# Designing a minibinder against a Paenibacillus dioxygenase family protein

The target was a phytanoyl-CoA dioxygenase family protein from Paenibacillus.

Target sequence: MLVKPPERGAAFPMHQDAPYFPHSHHTMLAASVHLDDADDENGCLRVIPGSHKAGVLPHVGKYYLDHREFPISMGTPCPAKIGDVLFFSYLTIHGSNVNRSGRPRRNVLFQYRDAMDLPMADTHFDWGMGLMVCGENPGYFRFGQQYEYSLRPRDHM

Starting minibinder: MDSGPSISLGGKDIDDMVAIARFTLKDGRLRGRAYTIEDPEEPLAEFDAQLKPDEAIPAILKAIRKFAKVLLSRDDKKVHAYIEINV

Predicted starting complex, target first:
Amino acid sequence: MLVKPPERGAAFPMHQDAPYFPHSHHTMLAASVHLDDADDENGCLRVIPGSHKAGVLPHVGKYYLDHREFPISMGTPCPAKIGDVLFFSYLTIHGSNVNRSGRPRRNVLFQYRDAMDLPMADTHFDWGMGLMVCGENPGYFRFGQQYEYSLRPRDHM
Amino acid sequence: MDSGPSISLGGKDIDDMVAIARFTLKDGRLRGRAYTIEDPEEPLAEFDAQLKPDEAIPAILKAIRKFAKVLLSRDDKKVHAYIEINV
Repeated sequence: MLVKPPERGAAFPMHQDAPYFPHSHHTMLAASVHLDDADDENGCLRVIPGSHKAGVLPHVGKYYLDHREFPISMGTPCPAKIGDVLFFSYLTIHGSNVNRSGRPRRNVLFQYRDAMDLPMADTHFDWGMGLMVCGENPGYFRFGQQYEYSLRPRDHM
Repeated sequence: MDSGPSISLGGKDIDDMVAIARFTLKDGRLRGRAYTIEDPEEPLAEFDAQLKPDEAIPAILKAIRKFAKVLLSRDDKKVHAYIEINV
């Protein structure tokens, strides 16, 4: 769950998700479910529409785009009501301003990808892997090895 | 509306790969509609289900998966998607 607390919820500078979760084909899609109403006062998401077409861009210190090239103000605000779901590509440039309101902004993030878009690094993506939403499981690869993946707690050791 | 248009990267259906889905519940009927940021009037995809009162959460999750499939099914090339939960 992603939380931007009232009155001090920090800005999230413009970035792409791809540097955090390297994958072979860049198909990953985020679905952000709003648990609160969101607007500019409580730090709603801002996106640059079509920015996924730029591919993976250089991030300063591995985390954020250069704020002089990609200030948060450049983004289109995505206001939402509770229950709304914002979808965006893991190549979409996005960020959010500080939460200056007395209201939280809470979101739950789901991530979806093409089954053949293979992870290239060991990250948190191991949790929930192999849960097919449609079609047949083509086999799953991690570190050059194919796995038949299940939701087993054994890997948490 | 029968079904939403196909989604393609750099194609005509969704050029910006950003969408917002909105839900209404009326008379036990859950409707979800997904829109681009730039065209709030014409939905890309729709979800419609008659529910029992306590089944809204499972139905919303199903709609999210269906909308994600529409967004991922570009150029008729998609095999299938995995769910990866980031919590």

All structures and binding outcomes described here came from computational prediction, and none was measured in an experiment.

## The binder's loops

The first design changed binder Asp16 to Ser and was predicted to boost binding. Asp16 sat in the loop leading into the binder's second strand, where it lay against target Pro49 and made backbone hydrogen bonds to Gly50 and His52. Serine kept all of this, and farther away binder Tyr82 picked up a contact with target Met129. The local contacts therefore did not explain the gain, although a small neutral side chain may be easier to accommodate here than a carboxylate. This design became the parent.

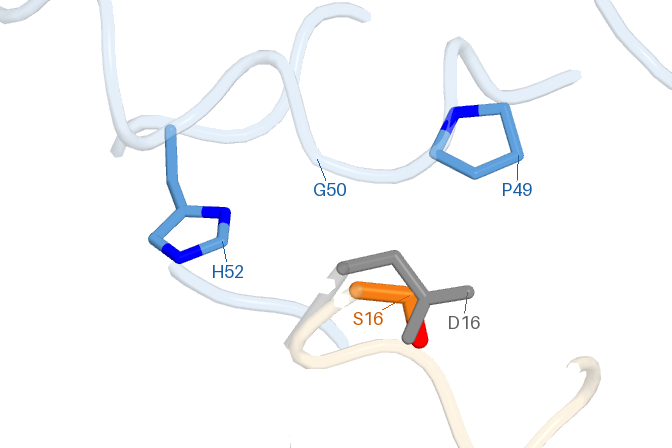
Binder Asp16 to Ser beside target Pro49, Gly50 and His52, with the old side chain gray, the new one orange and target residues blue. In every panel, a dashed line is a polar contact in that particular model; a bond that most other predictions lack is treated as absent in the text.

Changing Glu84 to Gly, in the binder's C-terminal loop, was also predicted to boost binding. In the starting design the glutamate had formed a salt bridge with target Arg113, but in the parent it only rested on Gln111. Glycine just grazed Gln111, while binder Ile20 gained packing against target Ala80. Removing a charge with no steady partner, or freeing the loop's backbone, may have let the binder settle better. The change was carried forward, so the parent now held Ser16 and Gly84.

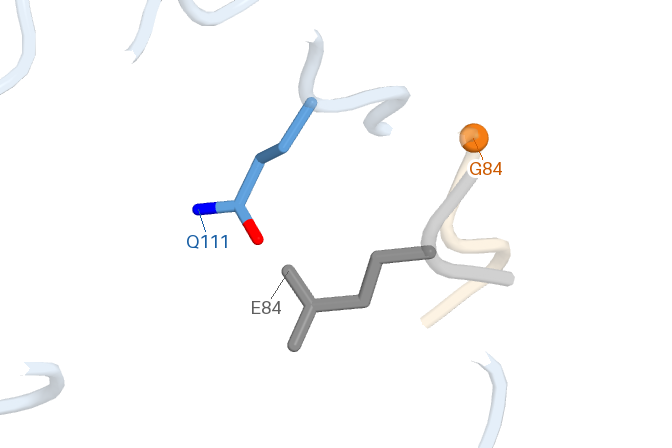
Binder Glu84 to Gly near target Gln111, with the old binder superimposed on the new pose.

## The helix against the target's strands

With Leu71 to Ile, in the binder's first helix, predicted binding was essentially unchanged. Both isomers packed against target Leu29 and Phe87, suggesting that this hydrophobic patch accepted either shape. Binder Leu72 gained contacts with target Leu29 and Arg113, and Ile20 lost its contact with target Ala80. The parent kept its leucine.

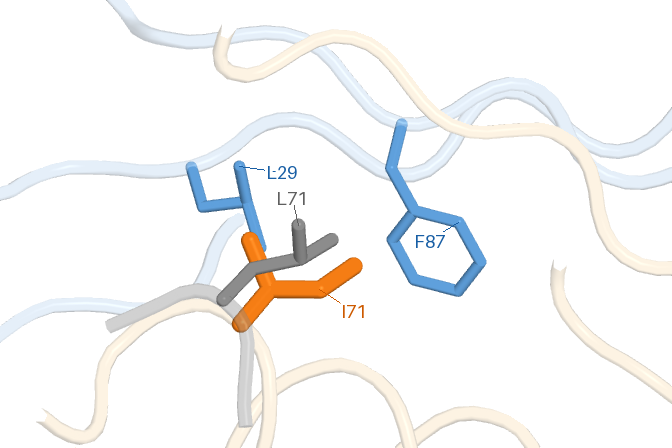
Binder Leu71 to Ile against target Leu29 and Phe87.

Ile64 to Arg, about two turns earlier in that helix, was predicted to diminish binding sharply. The isoleucine had nestled against target Val85, Phe87 and Tyr112. Arginine gave up that packing, reaching instead to Phe110 and hydrogen bonding to Tyr112. Its helix neighbors suffered too, as Leu61 came off target Phe110 and Arg65 off Tyr112. A long, charged side chain probably fitted badly among these nonpolar groups, and the new hydrogen bond was evidently poor compensation. The change was dropped.

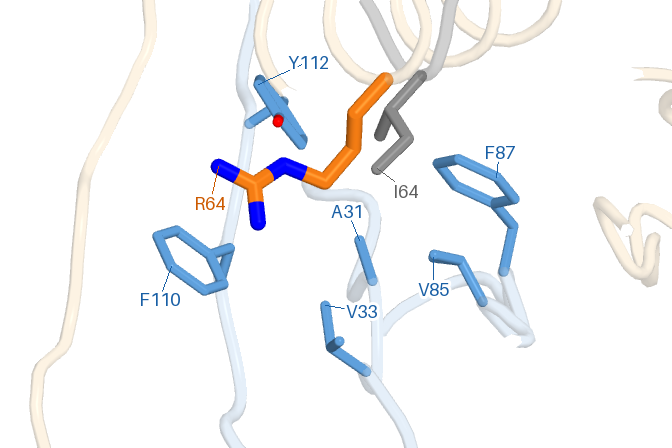
Binder Ile64 to Arg among target Ala31, Val33, Val85, Phe87, Phe110 and Tyr112.

## Side chains near target Asp84, Cys134 and Pro49

Replacing Arg22 with Lys, on the binder's second strand, made no appreciable difference to predicted binding. Lysine preserved the salt bridge that arginine had made with target Asp84. A positive charge seemed sufficient, with no special need for the guanidinium group, and the parent stayed as it was.

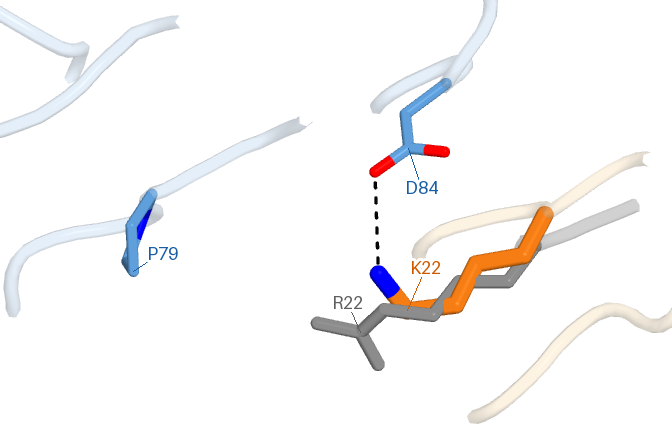
Binder Arg22 to Lys near target Pro79 and Asp84.

The design with Lys69 to Gln was predicted to bind about as well as the parent. This helix lysine had no persistent contact with the target, whereas glutamine leaned on Cys134. Binder Leu72 and Tyr82 also gained contacts, with target Leu29 and Leu131 respectively. The extra packing brought no clear benefit, as might be expected at the margin of an interface, and glutamine was not adopted.

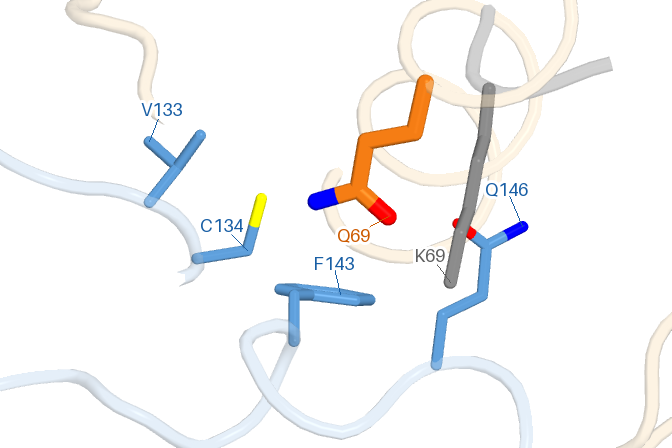
Binder Lys69 to Gln near target Val133, Cys134, Phe143 and Gln146.

Ile37 to Lys, in a binder loop, was predicted to diminish binding. Isoleucine had packed on target Pro49, the same ring that Ser16 lay against. Lysine left it and only brushed Thr76, Pro77 and Cys78, and binder Ile20 lost its contact with target Ala80. A compact hydrophobic side chain likely covered the proline better than a flexible one whose charged tip prefers water. Isoleucine was retained.

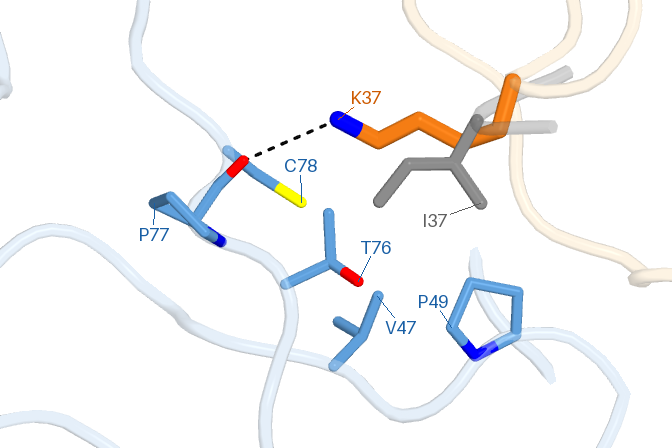
Binder Ile37 to Lys near target Val47, Pro49, Thr76, Pro77 and Cys78.

## The helix around target Tyr112

When Arg65 was changed to Tyr, predicted binding stayed about level. Arginine had lain against target Tyr112 and Val133, and tyrosine kept the former while trading the latter for Cys134. In the C-terminal loop, binder His80 gained a backbone hydrogen bond with target Arg113, and Ala81 met Tyr112. Helix position 65 appeared to offer a packing surface more than a necessary charge. The parent kept arginine.

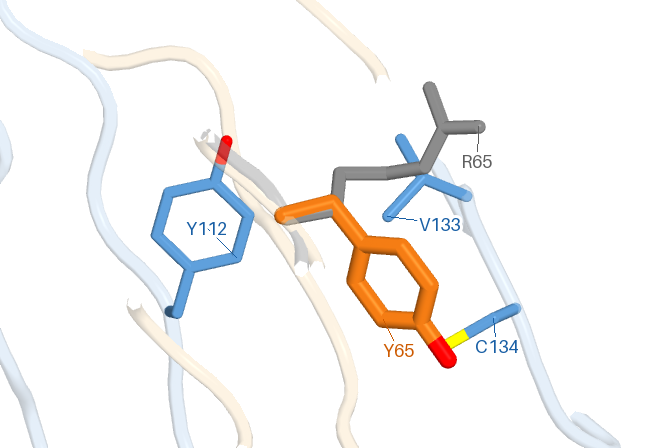
Binder Arg65 to Tyr beside target Tyr112, Val133 and Cys134.

A turn further along, Ala68 to Leu was predicted to diminish binding substantially. Alanine's methyl group had sat against target Tyr112, and leucine reached Leu29 and Phe87 as well. Yet binder Leu61 lost target Phe110 and Arg65 lost Tyr112, as had happened with arginine at position 64. The larger side chain probably wedged the helix out of its close fit, costing more than the added contacts were worth. It was not kept.

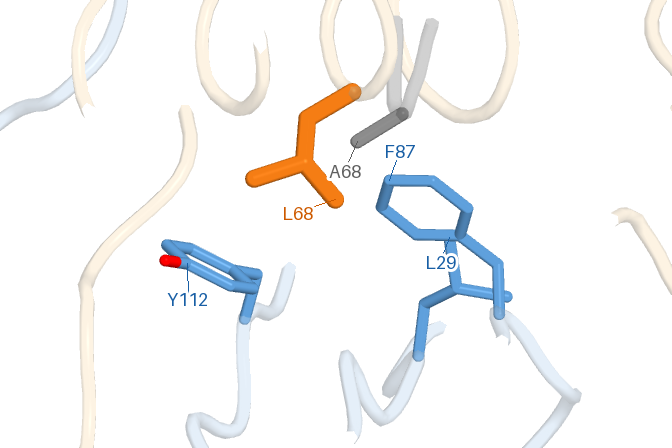
Binder Ala68 to Leu against target Leu29, Phe87 and Tyr112.

## The paired strand, helix and C-terminal loop

For Ala19 to Pro, the prediction was greatly diminished binding. Ala19, in the binder's second strand, had been hydrogen bonded backbone to backbone with target Phe87, helping to pair the binder with a target strand. With proline, the complex could not be modelled reliably, so there were no new contacts to interpret. Proline lacks an amide hydrogen and its ring is bulkier than a methyl group, and either could have disturbed the pairing. Alanine stayed.

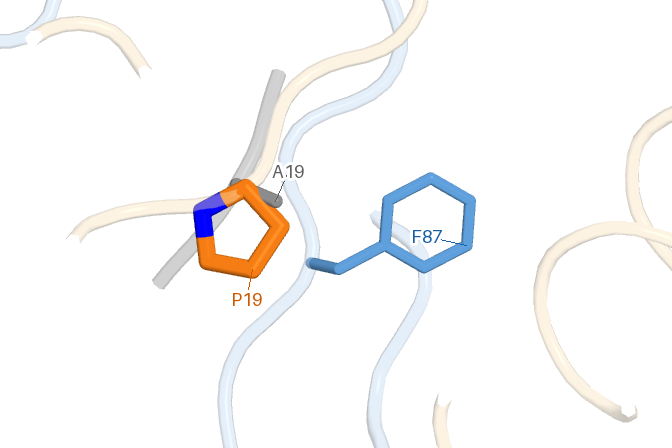
Binder Ala19 to Pro, shown with target Phe87.

Ile85 to Gly, near the binder's C-terminus, left predicted binding much as it was. Isoleucine had only skimmed target Leu109, Phe110, Phe125 and Trp127, and glycine made no lasting contact. Although those neighbors were hydrophobic, such glancing contacts apparently contributed little. The change was not carried forward.

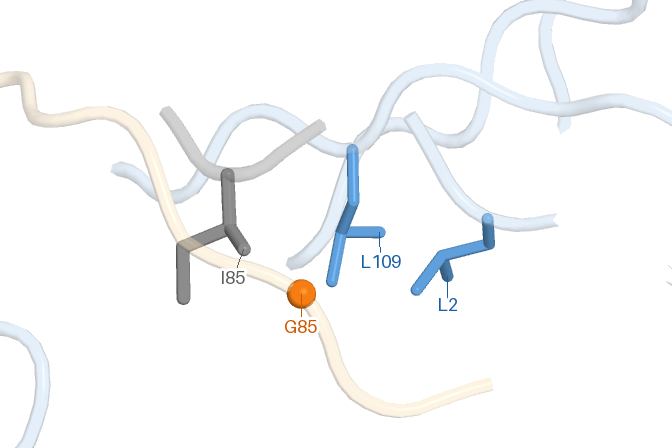
Binder Ile85 to Gly near target Leu2 and Leu109, with the old binder superimposed on the new pose.

Back in the helix, Ala68 to Pro was predicted to diminish binding by a wide margin. The alanine's contact with target Tyr112 disappeared, and proline found no other. Binder Arg65 also left Tyr112 and Ile20 left target Ala80, though Met17 gained packing on target Ser89. Proline interrupts a helix's hydrogen bonding and may have bent this one. Together with the leucine result, this suggested that the position needed a residue both small and comfortable in a helix, and alanine was kept.

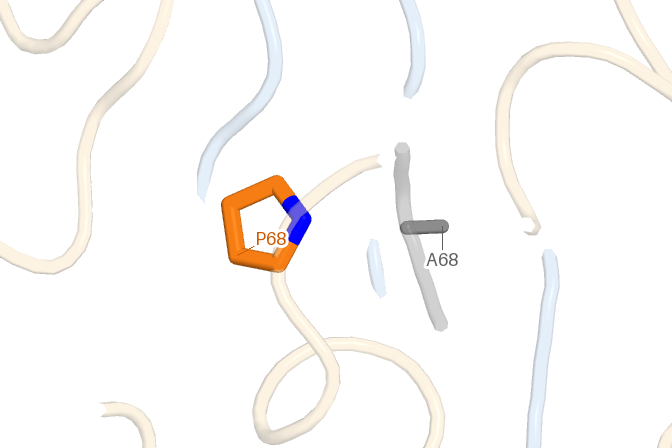
Binder Ala68 to Pro, with the old binder superimposed on the new pose and no target residue close enough to draw.

His80 to Tyr, in the binder's C-terminal loop, was predicted neither to boost nor to diminish binding noticeably. Histidine had lightly touched target Asp114, Cys134 and Gly135, while tyrosine packed more firmly on Cys134. Target Arg113 meanwhile exchanged binder Tyr82 for Leu72. As at positions 65 and 69, reaching Cys134 brought no evident advantage, and the parent was unchanged.

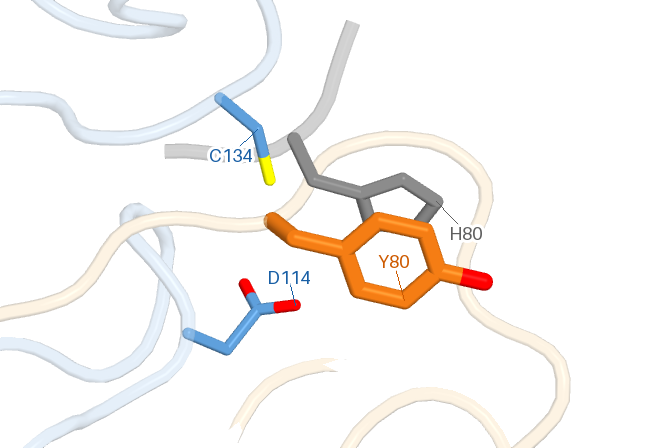
Binder His80 to Tyr near target Asp114 and Cys134.

In the same loop, Ile83 to Leu had little effect on predicted binding. Isoleucine had been in loose contact with target Gln111, Tyr112, Gly128, Met129 and Leu131. Leucine settled against Phe110 and Leu131, a chemically reasonable match, but the closer packing did not yield a better design. Isoleucine remained.

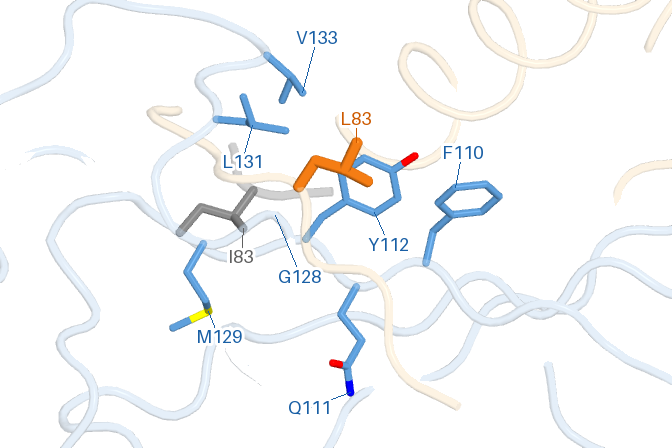
Binder Ile83 to Leu among target Phe110, Gln111, Tyr112, Gly128, Met129, Leu131 and Val133.

Changing the strand residue Ala19 to Gln was predicted to diminish binding severely. As with proline, no trustworthy pose emerged to replace the one in which alanine paired with target Phe87. Glutamine retains the amide hydrogen, so the loss of that donor could not explain both results. More likely, the position had little room for anything larger than a methyl group, whether at the interface or within the binder's own fold. The change was rejected.

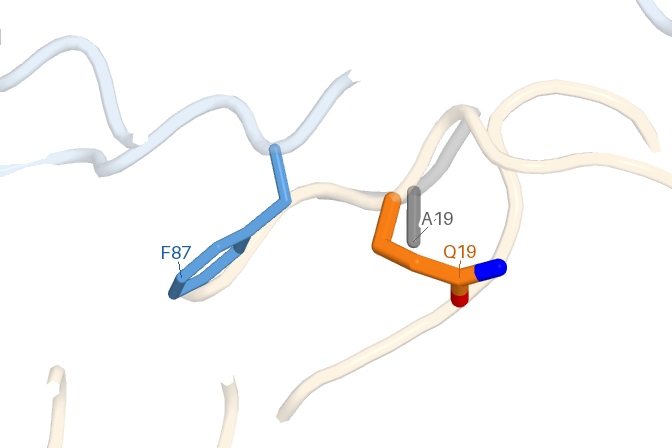
Binder Ala19 to Gln, shown with target Phe87.

## The resulting complex

The best design overall carried Asp16 to Ser and Glu84 to Gly. It was predicted to bind far better than the starting minibinder, with a confidently modelled interface.

Final sequence: MDSGPSISLGGKDIDSMVAIARFTLKDGRLRGRAYTIEDPEEPLAEFDAQLKPDEAIPAILKAIRKFAKVLLSRDDKKVHAYIGINV

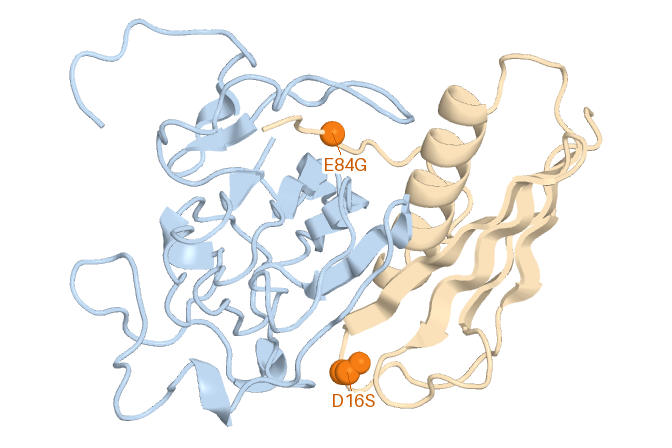
The whole final complex, with the target pale blue, the binder pale orange and the side chains that differ from the start as orange spheres.

## What this target wants from a binder

The predictions favored a strand and a helix working together. In the strand, binder Ala19 and Ala21 paired through their backbones with target Phe87 and Val85, and alanine was strongly preferred to proline or glutamine at 19. Arginine and lysine served equally at 22, opposite target Asp84.

On the helix, the predictions favored hydrophobic Ile64 against target Val85, Phe87 and Tyr112, small Ala68 against Tyr112, and leucine or isoleucine at 71 against Leu29 and Phe87. Binder Leu61 and Phe67 extended this face but were never varied. Position 65 accepted arginine or tyrosine, both of which lay against target Tyr112.

In the loops, the preference was for isoleucine at 37 against target Pro49, and for serine at 16 and glycine at 84 over the original acidic residues. Added packing from binder positions 69, 80 and 83 earned little, and the side chain at 85 appeared dispensable. The changes to avoid were a long, positively charged side chain at 37 or 64, and extra bulk or proline at 19 or 68.